# Design review: a three-helix minibinder against *E. coli* integrase

The target was integrase from *Escherichia coli*, possibly only one domain of it. The binder was an 85-residue minibinder. None of the binders described here was ever made or tested: structures and binding outcomes alike are computed predictions.

Target sequence: MAKIAKKLTDTEIKSTKPADKEINLFDGDGLILRIAPLAKGGKKNWYFRYAVPVSKKRTKMSLGTYPHLTLARARALRDEYLSFLANGVDPQIHNNDKAKALKSATEHTLQAVARKWLDEKVKTSGISQDHAADIWRSLERNVFPGLGNVPINEIRPKLLKTTP

Starting binder sequence: PSLEEMSMDELFELAFELLKKVKKGAKFQSGAMQRMIRILEMLVRMIYDEYRRTGKETETDRKFLIALIRTFQLIEEEFERQAAQ

Predicted starting complex, target first:
Amino acid sequence: MAKIAKKLTDTEIKSTKPADKEINLFDGDGLILRIAPLAKGGKKNWYFRYAVPVSKKRTKMSLGTYPHLTLARARALRDEYLSFLANGVDPQIHNNDKAKALKSATEHTLQAVARKWLDEKVKTSGISQDHAADIWRSLERNVFPGLGNVPINEIRPKLLKTTP
Amino acid sequence: PSLEEMSMDELFELAFELLKKVKKGAKFQSGAMQRMIRILEMLVRMIYDEYRRTGKETETDRKFLIALIRTFQLIEEEFERQAAQ
């Protein structure tokens, strides 16, 4: 059932105090401000309620806490996620995949992997600490200026140019 | 084929094949590039020699070998790009 016409205002949000029971304020198009009962701390949390594109099941996702996440920012997020849904993309899965890709790219540079490898070899006594330091210095001087920070978990056709 | 799905033997075969190509291309490159390739080759051989001696693979050896393979692929792509100009 679609919400009609009424939009929240900052004044309405600020003036709505926690009560004995949970309060839900609706801005339309799936955006909800949930106010916890006073006994539970009375926190004001933004949610976006939507139907998952593949399963069609109704779900909700937390957007953040009022007033840290403002009404204007909550609306911007809702509008962005409505656009994802229009393209068949689940916003919660999209956000999780993006976070995983960022973590993977940071952890999968040549420099990061070489560091872990050398540390493991020293820890297991496969090489001496002095030998590992020599190898690392060679990499720092000759390899990393051009290649150390390039993510290696995706194949790219373009090599980063190095300064001799 | 995904490098993460390959056996260590397959990874070494690929690494040495790529090294052969990269070393051939490096003959026409700067001394800095040649030094870089020698250092990378040394690292592949360190992993290989330990693997041949022990018959055991570690996750960190595997990840580093894959990183070196992808690095060789990037270097080869750069050599091909330069040759096309």

In its modelled pose, the starting design laid helices 2 and 3 against the target. On helix 2, the binder's M36, I39 and L40 met the target's S138, N142, V143 and L147, while L43, M46 and I47 gathered around W117, I135 and L139. On helix 3, F64 sat against the target's V113, A114 and W117, and A67 and R70 reached I152. The charged contacts centred on the target's K121, which formed salt bridges with the binder's E50 and D61. D61 also hydrogen-bonded to W117, and T60 touched E120.

Each step below tested one or more mutations on the best design so far, called the reference.

## 1. I39T and F79I

Against the target, I39T with F79I was predicted to make for a better binder, and both mutations were carried forward. Binder residue 39, on helix 2, had been an isoleucine lying against the target's S138 and N142. As threonine it still touched S138, reached V143 and gained a hydrogen bond to N142. A plausible reason is that a hydroxyl suits polar N142 better than a purely greasy side chain does. Residue 79 had no steady target contact before or after. Helix 3 changed too: R70 lost its contacts with I152, so the gain cannot be pinned on T39 alone.

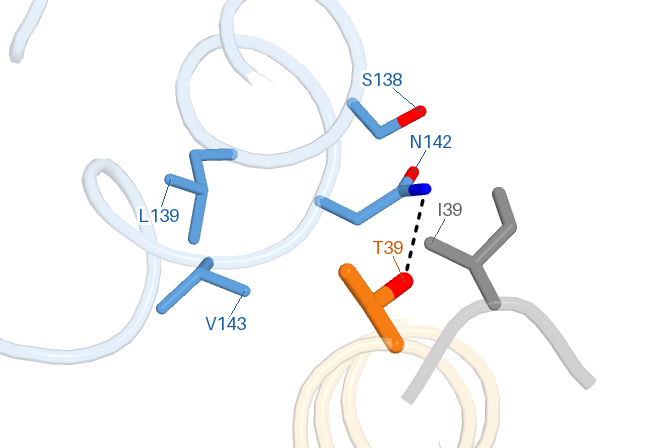
Close-up of I39T, with the old side chain in gray, the new one in orange and the target's S138, L139, N142 and V143 in blue. Each close-up shows one of several predicted models, with close polar atoms joined by dashes; the text counts only contacts that most of the models share.

## 2. D61E and L68V

Predicted affinity for the target after D61E and L68V: greatly reduced. The reference stayed as it was. On helix 3, D61 had paired with the target's K121 and hydrogen-bonded to W117. E61 kept the salt bridge but only rested against W117, without the hydrogen bond. L68 had made slight contact with L110, which V68 lost. The whole pose also shifted. Glutamate carries the same charge on a longer side chain, so length may have mattered at 61, but the two mutations were not separated.

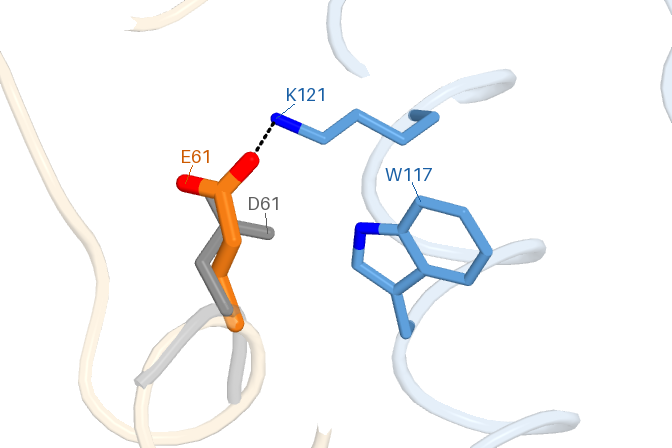
Close-up of D61E, with the old binder laid onto the new pose and the target's W117 and K121 shown.

## 3. L40V, L43V and I47V

In the L40V, L43V and I47V variant, recognition of the target was predicted to be essentially intact. With no gain, the reference was kept. All three positions line helix 2. V40 held only a faint contact with the target's V143, V43 kept W117 but lost L139, and V47 stayed on W117. The pose shifted, bringing T39 onto L139 and adding a hydrogen bond from E50 to S125. Valine is smaller but still hydrophobic, which may be why this trimming was tolerated.

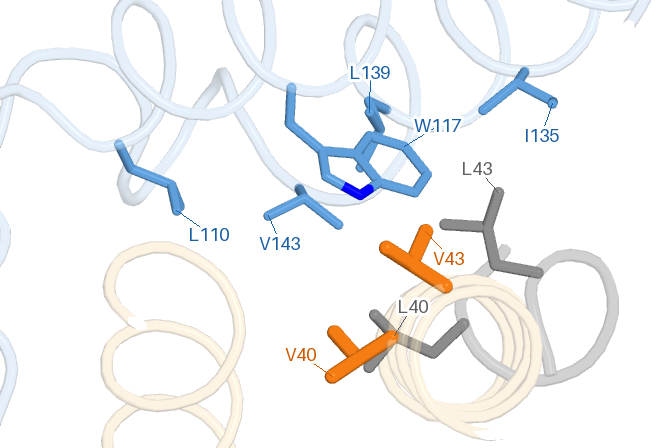
Close-up of L43V and L40V, with the target's L110, W117, I135, L139 and V143 shown.

## 4. R35L, T60K and T71W

If the binder takes on R35L, T60K and T71W, its engagement with the target will likely be severely impaired. The reference was unchanged. Before, R35 touched the target's N142, T60 contacted W117 and hydrogen-bonded to E120, and T71 sat against L110 and L147. The model gave no trustworthy placement for the variant, so its new contacts cannot be read. Tryptophan is far larger than threonine and may not have fitted at 71, though any of the three mutations could be responsible.

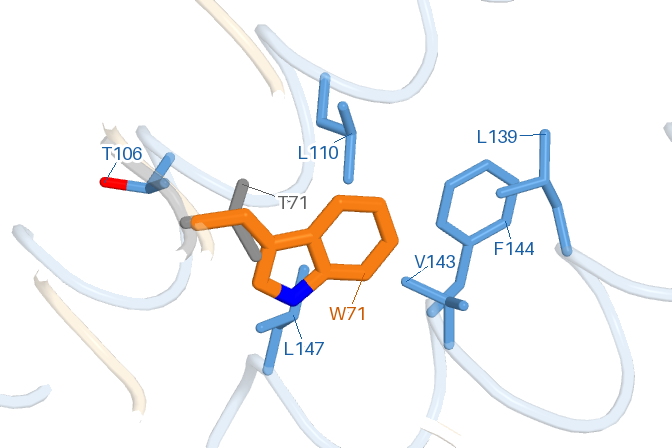
Close-up of T71W, with the variant laid onto the earlier design's pose and the target's T106, L110, L139, V143, F144 and L147 shown.

## 5. M36L, K63R and L68M

Against the target, M36L, K63R and L68M together were predicted to make for a much worse binder, and none was kept. M36 had touched the target's V143, G146 and L147 from helix 2. On helix 3, K63 and L68 had only light contacts, with V113 and L110 respectively. Each mutation preserved the general character of its side chain, yet the predicted pose became unreliable. The known contacts do not explain so large a loss.

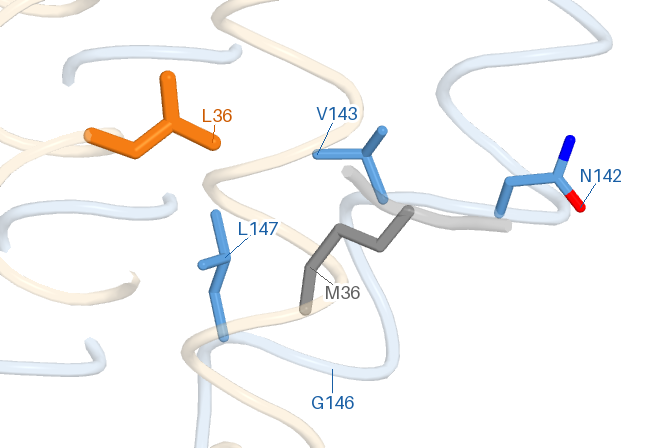
Close-up of M36L, with the variant laid onto the earlier design's pose and the target's N142, V143, G146 and L147 shown.

## 6. E59K, K63A and L65A

Predicted affinity for the target after E59K, K63A and L65A: reduced. The reference carried on without them. Residues 59 and 65, both on helix 3, had no steady target contact in either version, and A63 kept the same slight touch on V113 that K63 had. The one recorded loss was elsewhere, where the binder's L74 came away from T106. That is thin evidence, and the contacts leave the result largely unexplained.

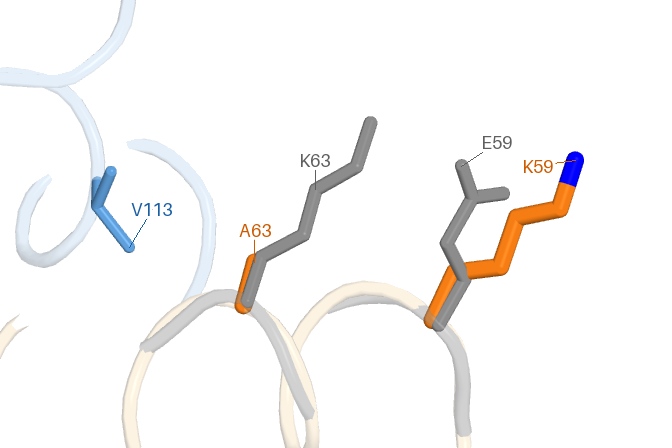
Close-up of K63A and E59K, with the old binder laid onto the new pose and the target's V113 shown.

## 7. R35D and F64A

In the R35D and F64A variant, recognition of the target was predicted to be much poorer, so the reference stood. F64, on helix 3, had covered the target's L110, V113, A114 and W117, while R35 touched N142 from helix 2. No dependable pose emerged for the variant. Alanine removes the whole aromatic ring from a hydrophobic patch, a likely contributor, although R35D changed at the same time and reversed a charge.

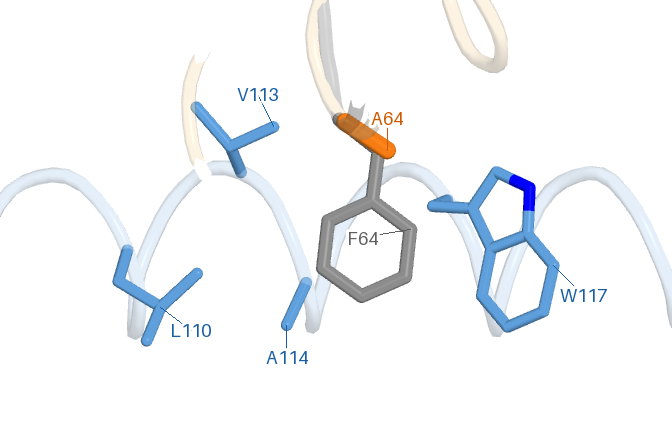
Close-up of F64A, with the variant laid onto the earlier design's pose and the target's L110, V113, A114 and W117 shown.

## 8. L40N, F64H and E78N

If the binder takes on L40N, F64H and E78N, its engagement with the target will likely be badly impaired. All three were left out of the reference. L40 had met V143, F64 had covered L110, V113, A114 and W117, and E78 had formed a salt bridge with the target's K103. Again the variant had no reliable pose. Two hydrophobic side chains became polar ones facing a largely nonpolar surface, which probably hurt, but the shares of the three mutations are unknown.

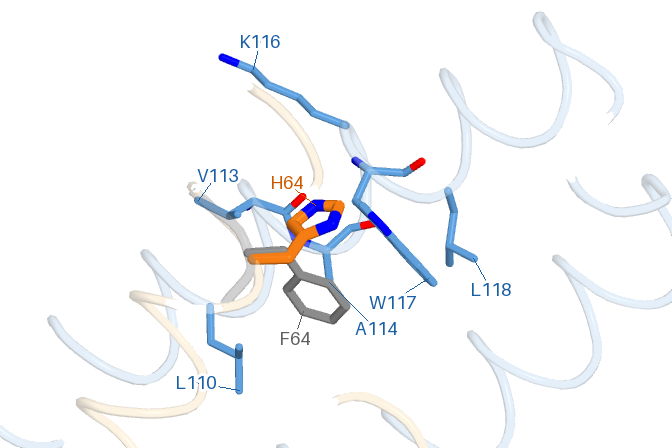
Close-up of F64H, with the variant laid onto the earlier design's pose and the target's L110, V113, A114, K116, W117 and L118 shown.

## 9. T60S, K63E and T71V

Against the target, T60S, K63E and T71V were predicted to make for a better binder, and all three joined the reference. All lie on helix 3. S60 retained the contact with W117 and the hydrogen bond to E120. K63 had only grazed V113, whereas E63 hydrogen-bonded to H108 and touched V113 and I152. V71 gave up L110 and L147 for I155, as the pose shifted. The new contacts of E63 offer a reasonable explanation, but no variant isolated them.

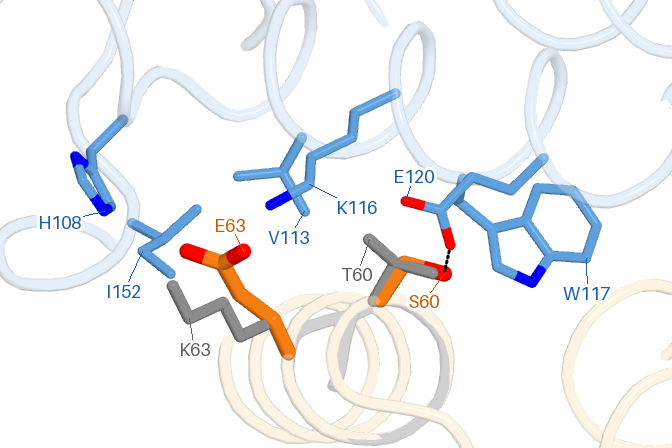
Close-up of T60S and K63E, with the old binder laid onto the new pose and the target's H108, V113, K116, W117, E120 and I152 shown.

## 10. E17K and E78Y

Predicted affinity for the target after E17K and E78Y: about unchanged. Neither mutation was adopted. Residue 17 on helix 1 and residue 78 on helix 3 had no steady target contact in the new reference, and K17 and Y78 made none either. The flat result fits positions that lie outside the working interface.

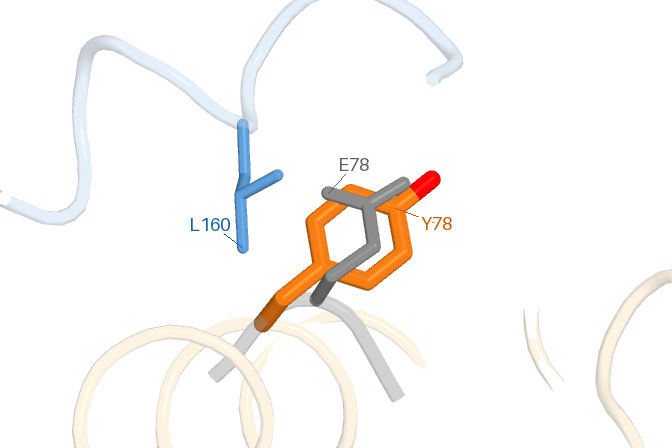
Close-up of E78Y, with the target's L160 shown.

## 11. M46L, S60V and F64Y

In the M46L, S60V and F64Y variant, recognition of the target was predicted to be far poorer, and the reference was retained. L46 moved from the target's I135 to W117. V60 touched K116 and W117 but lost the hydrogen bond to E120, which a valine side chain cannot make. Y64 kept V113, A114 and W117. E63 gained a salt bridge with K116 but lost I152. The missing hydrogen bond is one likely cost among three simultaneous mutations.

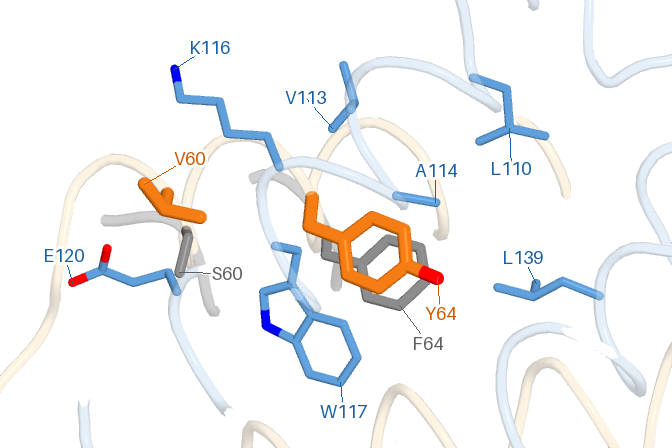
Close-up of F64Y and S60V, with the target's L110, V113, A114, K116, W117, E120 and L139 shown.

## 12. L43S and R70E

If the binder takes on L43S and R70E, its engagement with the target will likely be strongly impaired. The reference did not change. L43 had filled space against W117 and L139; S43 merely brushed L139. R70 had rested on I155, near the like-charged R156 of the target, while E70 made only slight contact with I152. Small, polar serine is a poor match for the hydrophobic surface at 43. Removing the like charge at 70 brought no visible benefit.

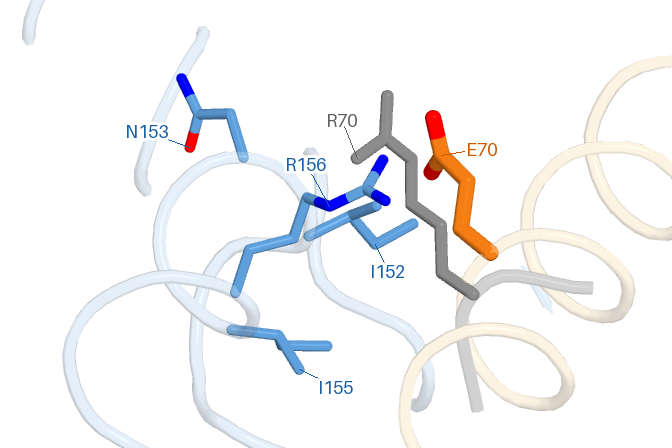
Close-up of R70E, with the target's I152, N153, I155 and R156 shown.

## 13. M36F, L43N and E63Q

Against the target, M36F, L43N and E63Q were predicted to make for a much worse binder, and the reference held. F36 kept N142 and V143 and even added L147. N43, however, had only weak contacts with W117, I135 and L139, and Q63 lost the hydrogen bond to H108, keeping faint touches on V113 and I152. Polar asparagine probably suited its nonpolar surroundings badly, though its effect was not isolated.

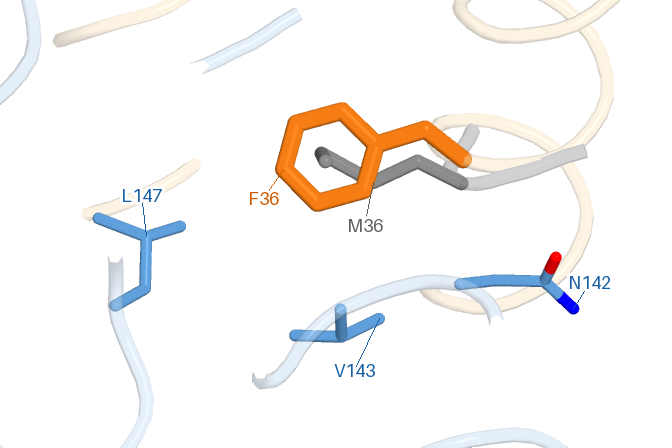
Close-up of M36F, with the target's N142, V143 and L147 shown.

## 14. L40A, F64L and R70E

Predicted affinity for the target after L40A, F64L and R70E: greatly reduced. The reference remained in place. A40 lost V143 altogether, and E70 only skimmed I152 and I155. L64 still touched V113, A114 and W117, but without an aromatic ring. E63 also lost V113 and I152. The weakened contacts may have added up, but the data do not say which mutation mattered most.

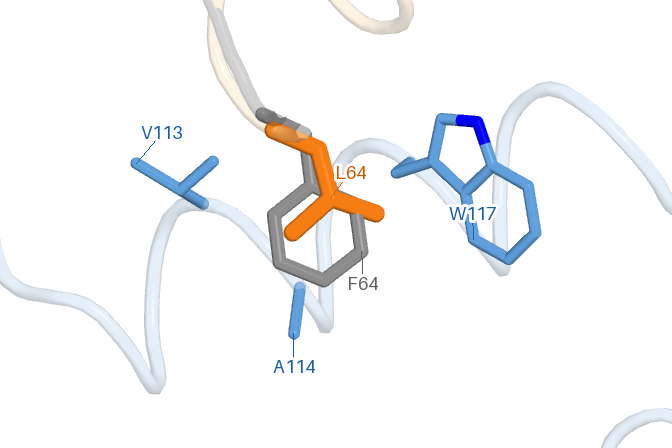
Close-up of F64L, with the old binder laid onto the new pose and the target's V113, A114 and W117 shown.

## 15. V44I and E78Y

In the V44I and E78Y variant, recognition of the target was predicted to be about as intact as before, so neither mutation was taken up. Residue 44 on helix 2 touched nothing on the target in either form. Y78 now met L160, and M46 gained I127. These extra hydrophobic contacts brought no predicted gain, and the contacts do not show why.

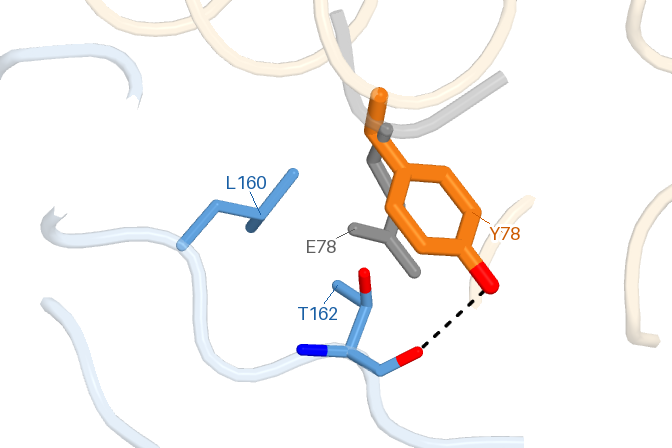
Close-up of E78Y, with the target's L160 and T162 shown.

## The best design and what this target wants

The best design was the reference set at step 9. It carried I39T, T60S, K63E, T71V and F79I, and was predicted to bind better than the starting design.

Final binder sequence: PSLEEMSMDELFELAFELLKKVKKGAKFQSGAMQRMIRTLEMLVRMIYDEYRRTGKETESDREFLIALIRVFQLIEEEIERQAAQ

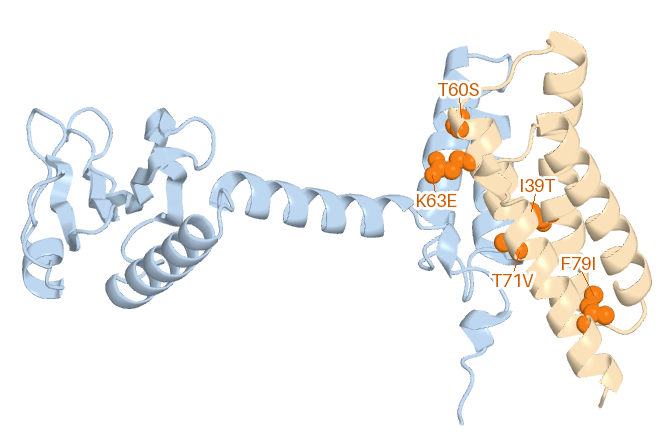
The whole final complex, with the target in pale blue, the binder in pale orange and the side chains that differ from the start as orange spheres.

The predictions favor a hydrophobic core on the binder facing the target's W117. F64 covers V113, A114 and W117, and its replacement by alanine, histidine, tyrosine or leucine always came within a strongly weakened variant, though never alone. L40 and L43 should stay hydrophobic: valine was tolerated at both, while polar replacements accompanied large losses. M36 is best left as methionine, for reasons the contacts do not reveal.

Around that core, precise polar contacts are favored. D61 serves K121 and W117, and lengthening it to glutamate coincided with a large loss. Position 60 suits a small hydroxyl side chain near E120, not lysine or valine. Position 39 suits threonine beside N142, and position 63 suits glutamate, which can reach H108.

Toward the end of helix 3, V71 fits against I155, whereas tryptophan there appeared in a failed combination. R70 is best kept despite its proximity to R156, since both variants with glutamate there fared much worse. Positions 17 and 44 look permissive to the changes tried, as does 78 to tyrosine, so they offer little leverage. Because most mutations were tested together, these preferences are best confirmed one mutation at a time.